The target is an acyl carrier protein from Paenibacillus, a member of a family of small proteins that carry growing acyl chains between enzymes. The site spans short helices and their connecting loops, where hydrophobic side chains lie beside several acidic ones. The binder is a nanobody that reaches this surface with its CDR1 and CDR3 loops.

Target sequence: MDQNHLYKIIRETVSLYIEEYDDDTNLLGITPVRNIIYILSDLEKGLSFVIDDFFINEVKQFSIDNLCKVIPKYLFQTANN

Starting nanobody: QVQLVESGGGLVQAGDSLRVSCAGSGFFFSDFEMGWFRQAPGKEREFVASISPDGSTDYADSVRGRFTISRDNAESMMYLQMNSLKPEDTAVYYCAARLVLFRGGRRLVFLDYWGQGTQVTVSS

A model of the two together, with the target as the first chain:
């Protein structure tokens, strides 16, 4: 999966719950915890991976930039057209 | 933009009481587990007390019965009332905030946020 496609998926997911943000915005500071739960659930489902404590610790600041940097490490390699 | 700011530290005598405060901003305070940690010179940072979103508290054995943690979610404040202070309580006291989520039977613990600390000095 290329970075542009991953950014698109992550931004689309976050935008379901949060109206205003930048890619480097710490999402934990700008939305109630319920929305963080929904975002995590949608990302797991949409990208077919499991979010655990190791993932959360590696992401550090919960931003779109950091999610996009870390998520590929938790996916199986796939061949996409 | 997440900020934790401690205040209320100072120099006191053994046996005195002191209250330190932590002001939180830039996050939904009531969703977070809040805590106090301390670090004396040459020692590792150690847990002092925590208070969950639902108000449940926990204390290190060394402070239990002397210290009381509390929170005011409406004002985004956390407090540590320290009674019967001893010289060994001398440390920099840090406010911490942690988000803990339970999801699909899993416990997810987000990275802690920390304040800059407030000095408490207890002379004999």

All structures and effects on binding here are computed, not measured, and reflect a prediction of how good each interface is. Residues are numbered sequentially along each chain, without an antibody scheme. Each step edits the current lead, meaning the best nanobody so far.

## Step 1: R103L

In CDR3, R103 lies against target I37, L40, S41 and E44, with a hydrogen bond to S41 and a salt bridge to E44. What happens when it becomes leucine?

R103L is predicted to stabilize the complex and becomes the current lead. Leucine contacts target L40, S41, E44 and I51, while binder R106 takes over the salt bridge. Binder L101 loses target V33, and binder Y113 loses its hydrogen bond to target N26. Leucine probably suits this partly hydrophobic patch, with the acid still paired.

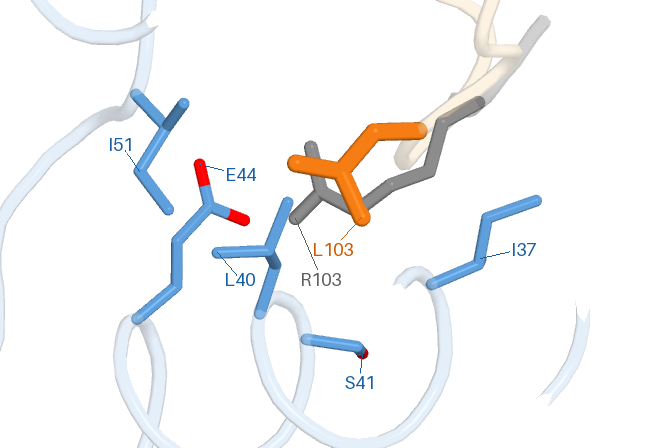
R103L beside target I37, L40, S41, E44 and I51, with the old side chain gray, the new one orange and target residues blue. Each close-up shows one of several predicted models, with close polar atoms joined by dashes; the text counts only contacts that most of the models share.

## Step 2: L101E/R106Y

Binder L101 touches target I37, while R106 pairs with target E44 and hydrogen-bonds to the I51 backbone. How does L101E/R106Y fare?

It is a large predicted loss, and the nanobody can no longer be placed reliably. An acid beside a hydrophobic residue and the removal of a salt bridge could each be responsible.

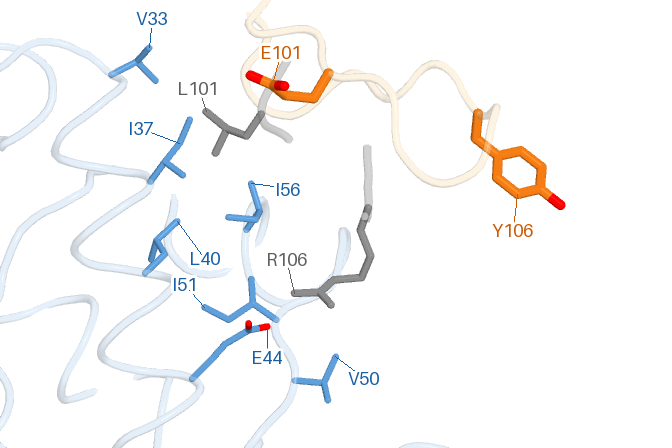
L101E/R106Y laid onto the earlier design's pose, near target I37, E44 and I51.

## Step 3: F32W

Binder F32, in CDR1, makes no consistent contact with the target. What does the larger ring of F32W do?

The prediction is essentially unchanged, so the edit is dropped. Tryptophan reaches target L28, and binder L111 meets target N57, but these contacts apparently add little.

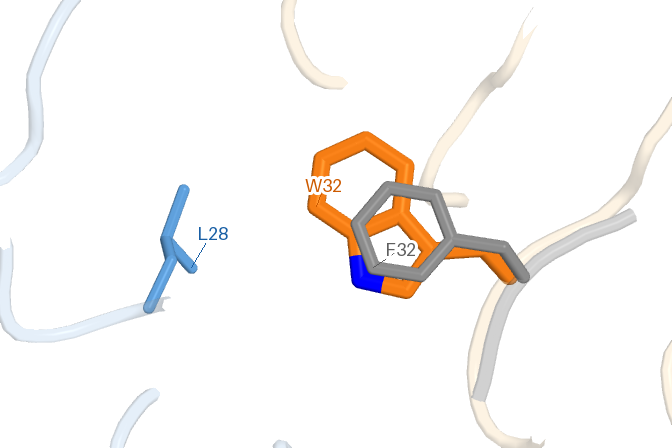
F32W beside target L28.

## Step 4: L99F/L103F

In CDR3, L99 rests on target V33, and L103 on target L40, S41, E44 and I51. What if both become phenylalanine?

The pair ranks far worse, with no dependable binding pose. One or both rings may be too bulky for the space a leucine fills.

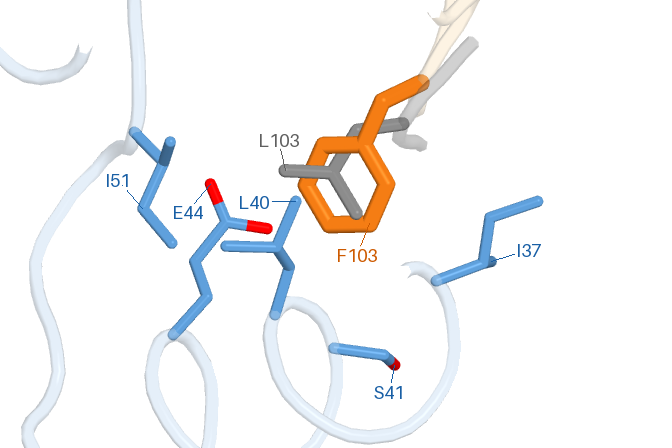
L103F among target I37, L40, S41, E44 and I51.

## Step 5: F28Y/L101I

Binder F28, in CDR1, lies along target G29, I30, T31 and P32, and L101 touches target I37. What follows from the conservative pair F28Y/L101I?

This design comes out far ahead in the prediction, and both edits are kept. Tyrosine retains target I30, T31 and P32, and isoleucine retains I37. Binder R106 adds target V50, and Y113 regains its hydrogen bond to target N26. The loops may sit better, but these modest shifts do not explain the size of the gain or show which edit supplies it.

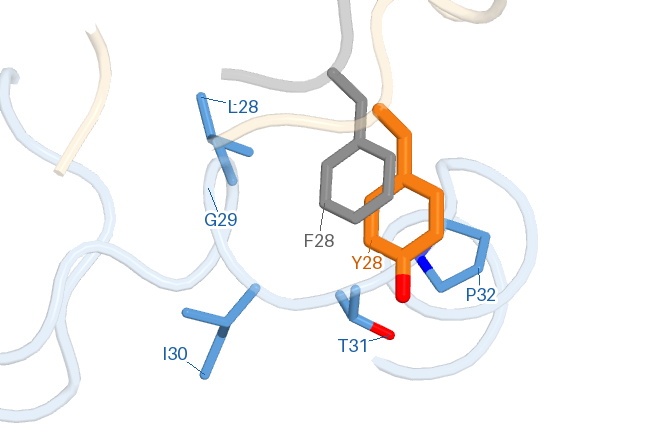
F28Y along the target stretch from L28 to P32.

## Step 6: D31E

Binder D31, in CDR1, touches target V33 and hydrogen-bonds to its backbone. Does lengthening it to glutamate matter?

D31E is predicted to be harmless but no improvement, and is not kept. Glutamate preserves both interactions and adds target P32, suggesting that either acid can serve.

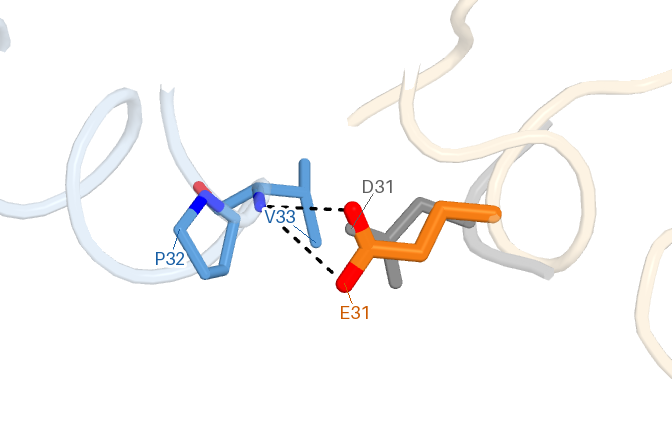
D31E beside target P32 and V33.

## Step 7: Y28N/V109G

Binder Y28 covers target I30, T31 and P32, while the backbone of V109 in CDR3 hydrogen-bonds to target D53. What does Y28N/V109G do?

It is predicted to destabilize the complex severely, leaving the pose uncertain. Asparagine gives up the ring's broad surface and glycine may loosen CDR3, though their effects cannot be separated.

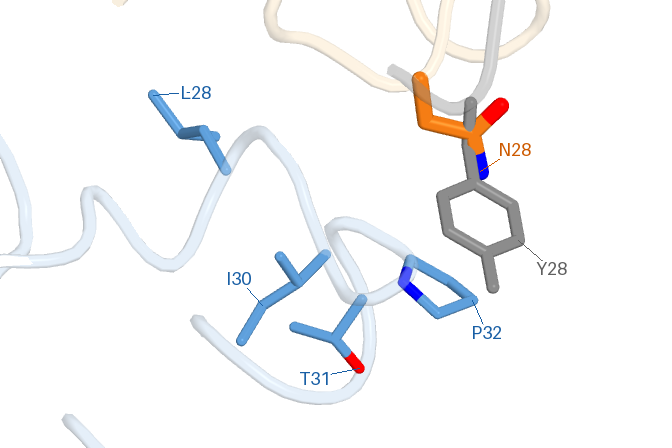
Y28N near target L28, I30, T31 and P32.

## Step 8: L111R

L111 in CDR3 only grazes target K60 and Q61. How is an arginine received there?

L111R ranks about level with the current lead, which stays. Arginine just brushes target K60, and binder L108 picks up target D53. The position seems peripheral enough to tolerate a charge.

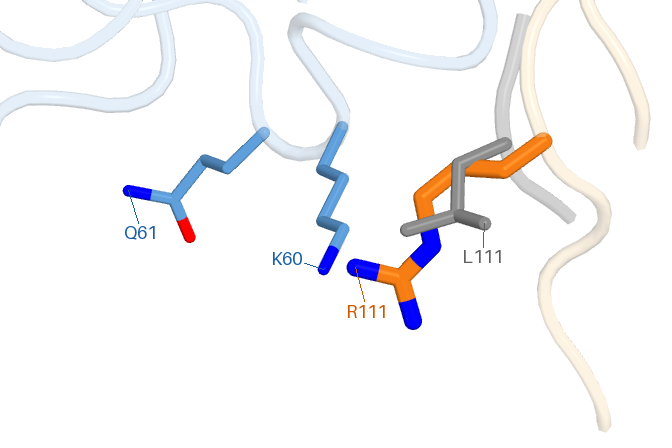
L111R near target K60 and Q61.

## Step 9: Y28I/F110W

Binder Y28 rests on target I30, T31 and P32, and F110 in CDR3 sits among target L28, I56 and F62. Where does Y28I/F110W land?

It falls far behind in the prediction. Tryptophan adds target I36, L40 and a hydrogen bond to the I56 backbone, and the backbone of binder V109 bonds to target N57. However, isoleucine keeps only target T31, binder L108 loses target I51 and I56, and Y113 loses target N26. The bigger ring may displace its neighbors, or the missing CDR1 ring may be the main cost.

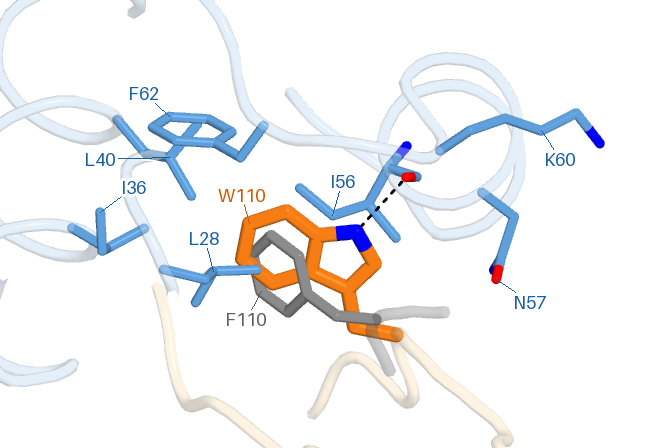
F110W among target L28, I36, L40, I56 and F62.

## Step 10: L111P/D112Y

Late in CDR3, L111 skims target K60 and Q61, and D112 has no lasting target contact. What comes of L111P/D112Y?

The result is a predicted gain, and both edits join the current lead. Proline only brushes target I56 and N57, and tyrosine finds no regular partner, so the contacts do not explain it. Proline might stiffen the loop, or removing an acid might help near an acidic target.

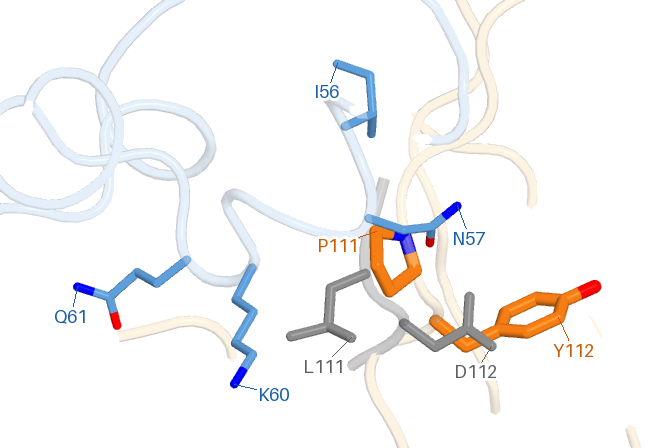
L111P/D112Y with target I56, N57, K60 and Q61.

## Step 11: V109K

Binder V109 hydrogen-bonds to target D53 through its backbone. What does a lysine do next to that acid?

V109K makes no real difference to the prediction and is set aside. The bond persists, as expected for one that does not use the side chain, and no salt bridge appears.

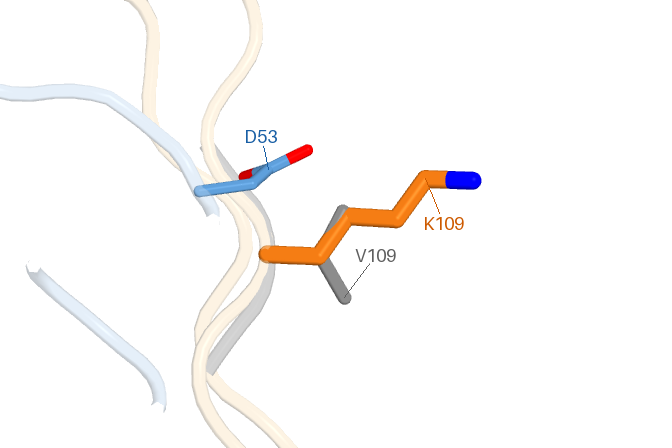
V109K beside target D53.

## Step 12: Y28W/R106K

In the current lead, Y28 touches target T31 and P32, while R106 engages target E44, V50 and the I51 backbone. How does Y28W/R106K compare?

It ranks worse. Tryptophan adds target I30, and binder P111 meets target N57. Lysine keeps the salt bridge and hydrogen bond but loses target V50, and binder L103 slips off target E44. Arginine's broader end may fit better, although tryptophan could equally be at fault.

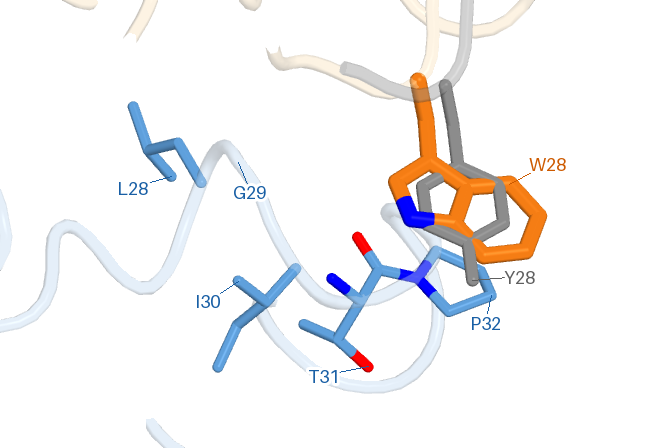
Y28W along target residues L28 to P32.

## Step 13: I101E/F102I

Binder I101 presses against target I37, which its CDR3 neighbor F102 only skims. What is the effect of I101E/F102I?

The pair is predicted to be harmful. Glutamate touches target V33 and I37, while position 102 stays marginal. The likelier cost is a charge held against hydrophobic side chains, though neither edit is tested alone.

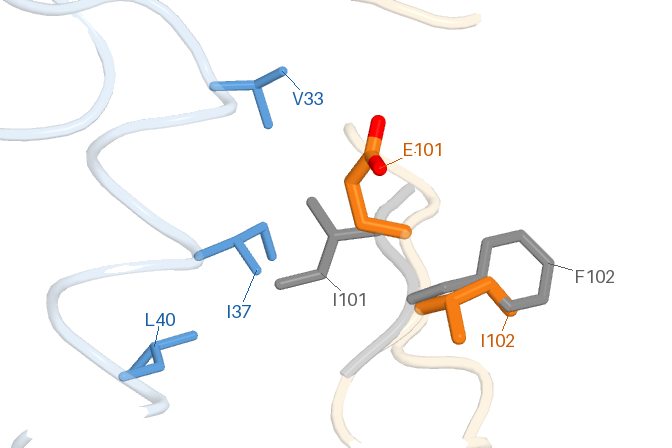
I101E/F102I near target V33, I37 and L40.

## Step 14: F110V

Binder F110 nestles among target L28, I56 and F62. What happens with the smaller side chain of F110V?

A large predicted loss follows. Valine still touches target I56 and F62 but misses L28, and binder Y113 loses its bond to target N26. This single edit suggests that the hydrophobic cluster needs the reach of a ring.

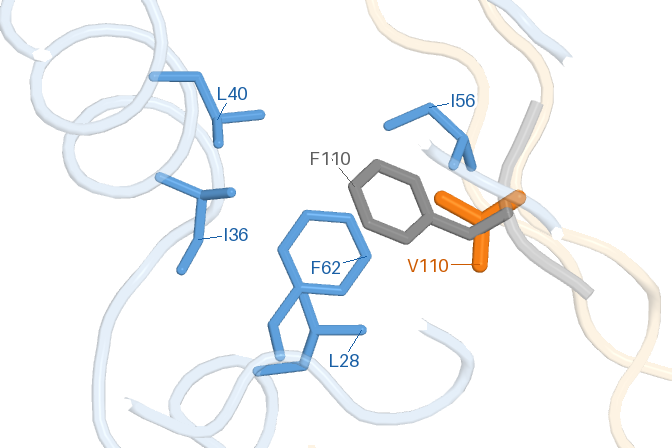
F110V among target L28, I56 and F62.

## Step 15: I101K/L108G

In CDR3, I101 contacts target I37, and L108 lies on target I51, D52 and I56. How does I101K/L108G turn out?

It ranks far worse, and no trustworthy pose emerges. Lysine brings a charge to a hydrophobic spot, while glycine removes a packing side chain and frees the backbone. Either could unsettle the loop.

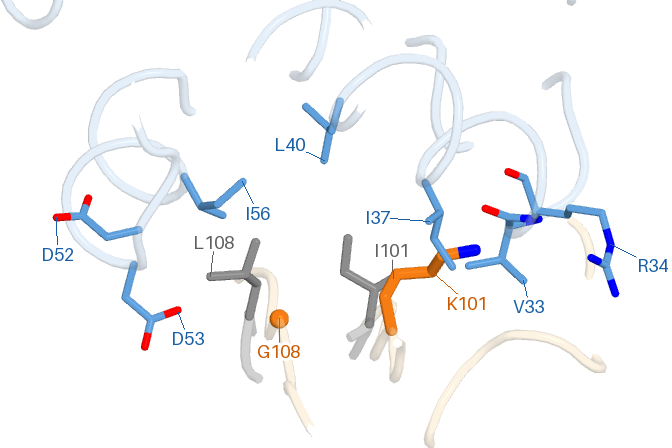
I101K/L108G laid onto the earlier design's pose, near target I37, D52 and I56.

## Step 16: F27W/L99M

Binder F27, in CDR1, lightly brushes target L28 and G29, and L99 touches target V33. What does F27W/L99M change?

The pair is predicted to be neutral and is not carried forward. Tryptophan settles on target G29, and methionine reaches target L28, V33 and I36. Binder Y28 forms a backbone hydrogen bond with target G29, and binder F32 meets target L28 and G29. Here, broader contact does not translate into a better prediction.

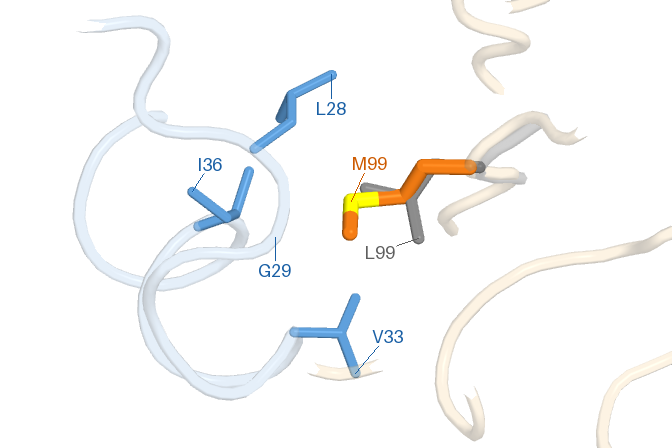
L99M near target L28, G29, V33 and I36.

## Step 17: F102L/Y113K

Binder F102 grazes target I37, and Y113, at the end of CDR3, hydrogen-bonds to target N26. What results from F102L/Y113K?

It comes out even in the prediction, so the current lead stands. Leucine still grazes target I37, lysine has no steady partner, and binder F27, Y28 and F32 gain contact with target G29. The bond to target N26 seems dispensable, unless the CDR1 contacts compensate.

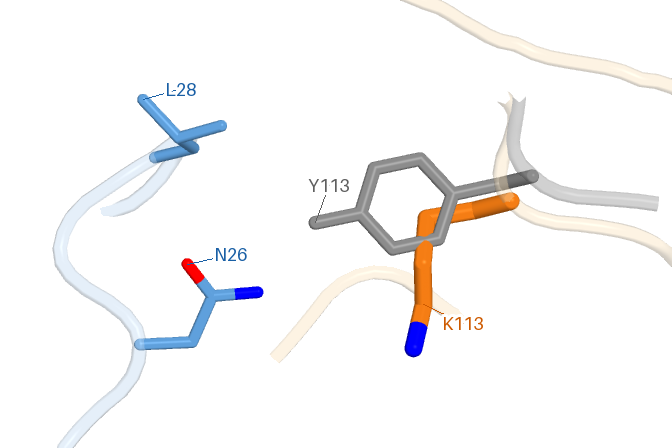
Y113K near target N26 and L28.

## Step 18: L103S

Binder L103 sits against target L40, S41, E44 and I51. How does a small, polar serine do on this mixed surface?

L103S is predicted to destabilize the complex. Serine leaves that patch and only brushes target I37. Binder R106 loses target V50, although F27 gains target G29. Leucine's nonpolar bulk probably fills space that serine cannot.

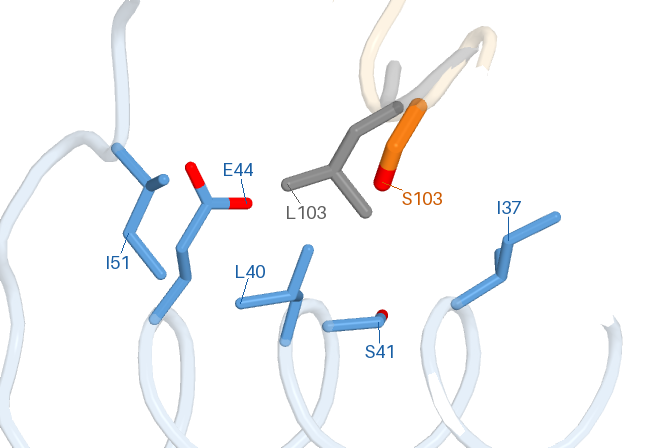
L103S with target I37, L40, S41, E44 and I51.

## Step 19: I101Y

Binder I101 leans on target I37. What if I101Y puts an aromatic ring there?

The edit is predicted to be very harmful. Tyrosine touches target I37 and L40, but binder L103 loses target L40 and binder L108 loses target I56. The ring appears to gain its contact by crowding out other parts of CDR3.

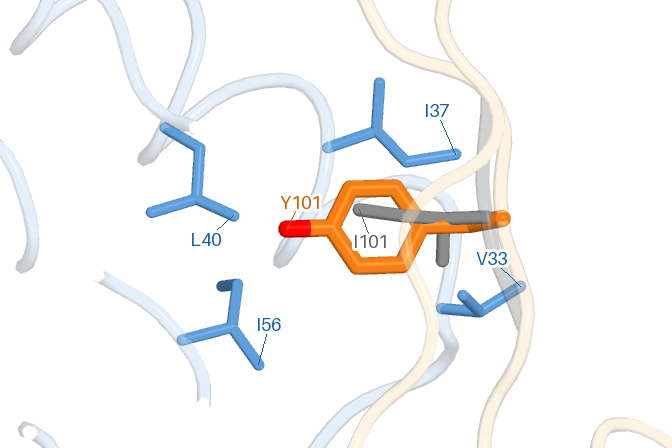
I101Y among target V33, I37, L40 and I56.

## The resulting design

The best design overall is the one from step 10, carrying F28Y/L101I/R103L/L111P/D112Y. It ranks far better than the starting nanobody, and its interface is predicted with confidence.

Final sequence: QVQLVESGGGLVQAGDSLRVSCAGSGFYFSDFEMGWFRQAPGKEREFVASISPDGSTDYADSVRGRFTISRDNAESMMYLQMNSLKPEDTAVYYCAARLVIFLGGRRLVFPYYWGQGTQVTVSS

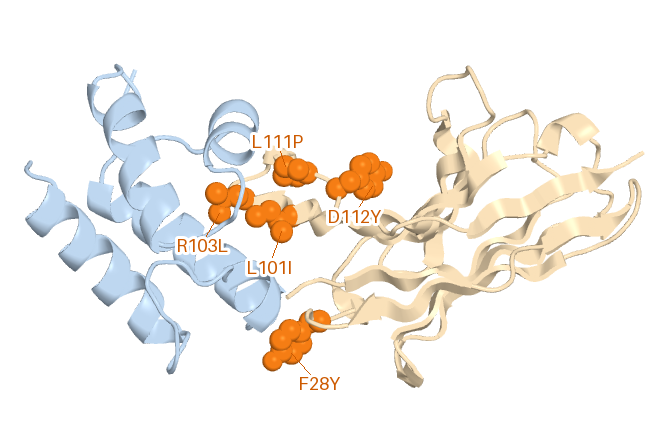
The whole final complex, with the target pale blue, the binder pale orange and side chains that differ from the start shown as orange spheres.

## What this target wants

The predictions favor a CDR3 with closely sized hydrophobic side chains. Binder I101 meets target I37, L103 covers target L40 and I51, and F110 spans target L28, I56 and F62. Single edits give the clearest support at these positions, with isoleucine ahead of tyrosine at 101, leucine ahead of arginine and serine at 103, and phenylalanine ahead of valine at 110. Binder L99 on target V33 and L108 on target I51 and I56 extend this surface, and methionine appears acceptable at 99.

Around that core, the favored design has binder Y28 against target T31 and P32, an acid at 31 for the target's V33 backbone, and R106 paired with target E44. Binder position 109 offers its backbone to target D53 and accepts valine or lysine. Binder P111 and Y112 are favored as a pair, while positions 27, 32, 102 and 113 seem more forgiving.

The predictions argue against a bulky ring at 101 and small side chains at 103 or 110. Paired edits also warn, less directly, against a charge at 101, phenylalanine at 99 or 103, tryptophan at 110, glycine at 108 or 109, and giving up the ring at 28 or the arginine at 106. On this surface, a fit that leaves neighboring residues in place appears to matter more than added contacts.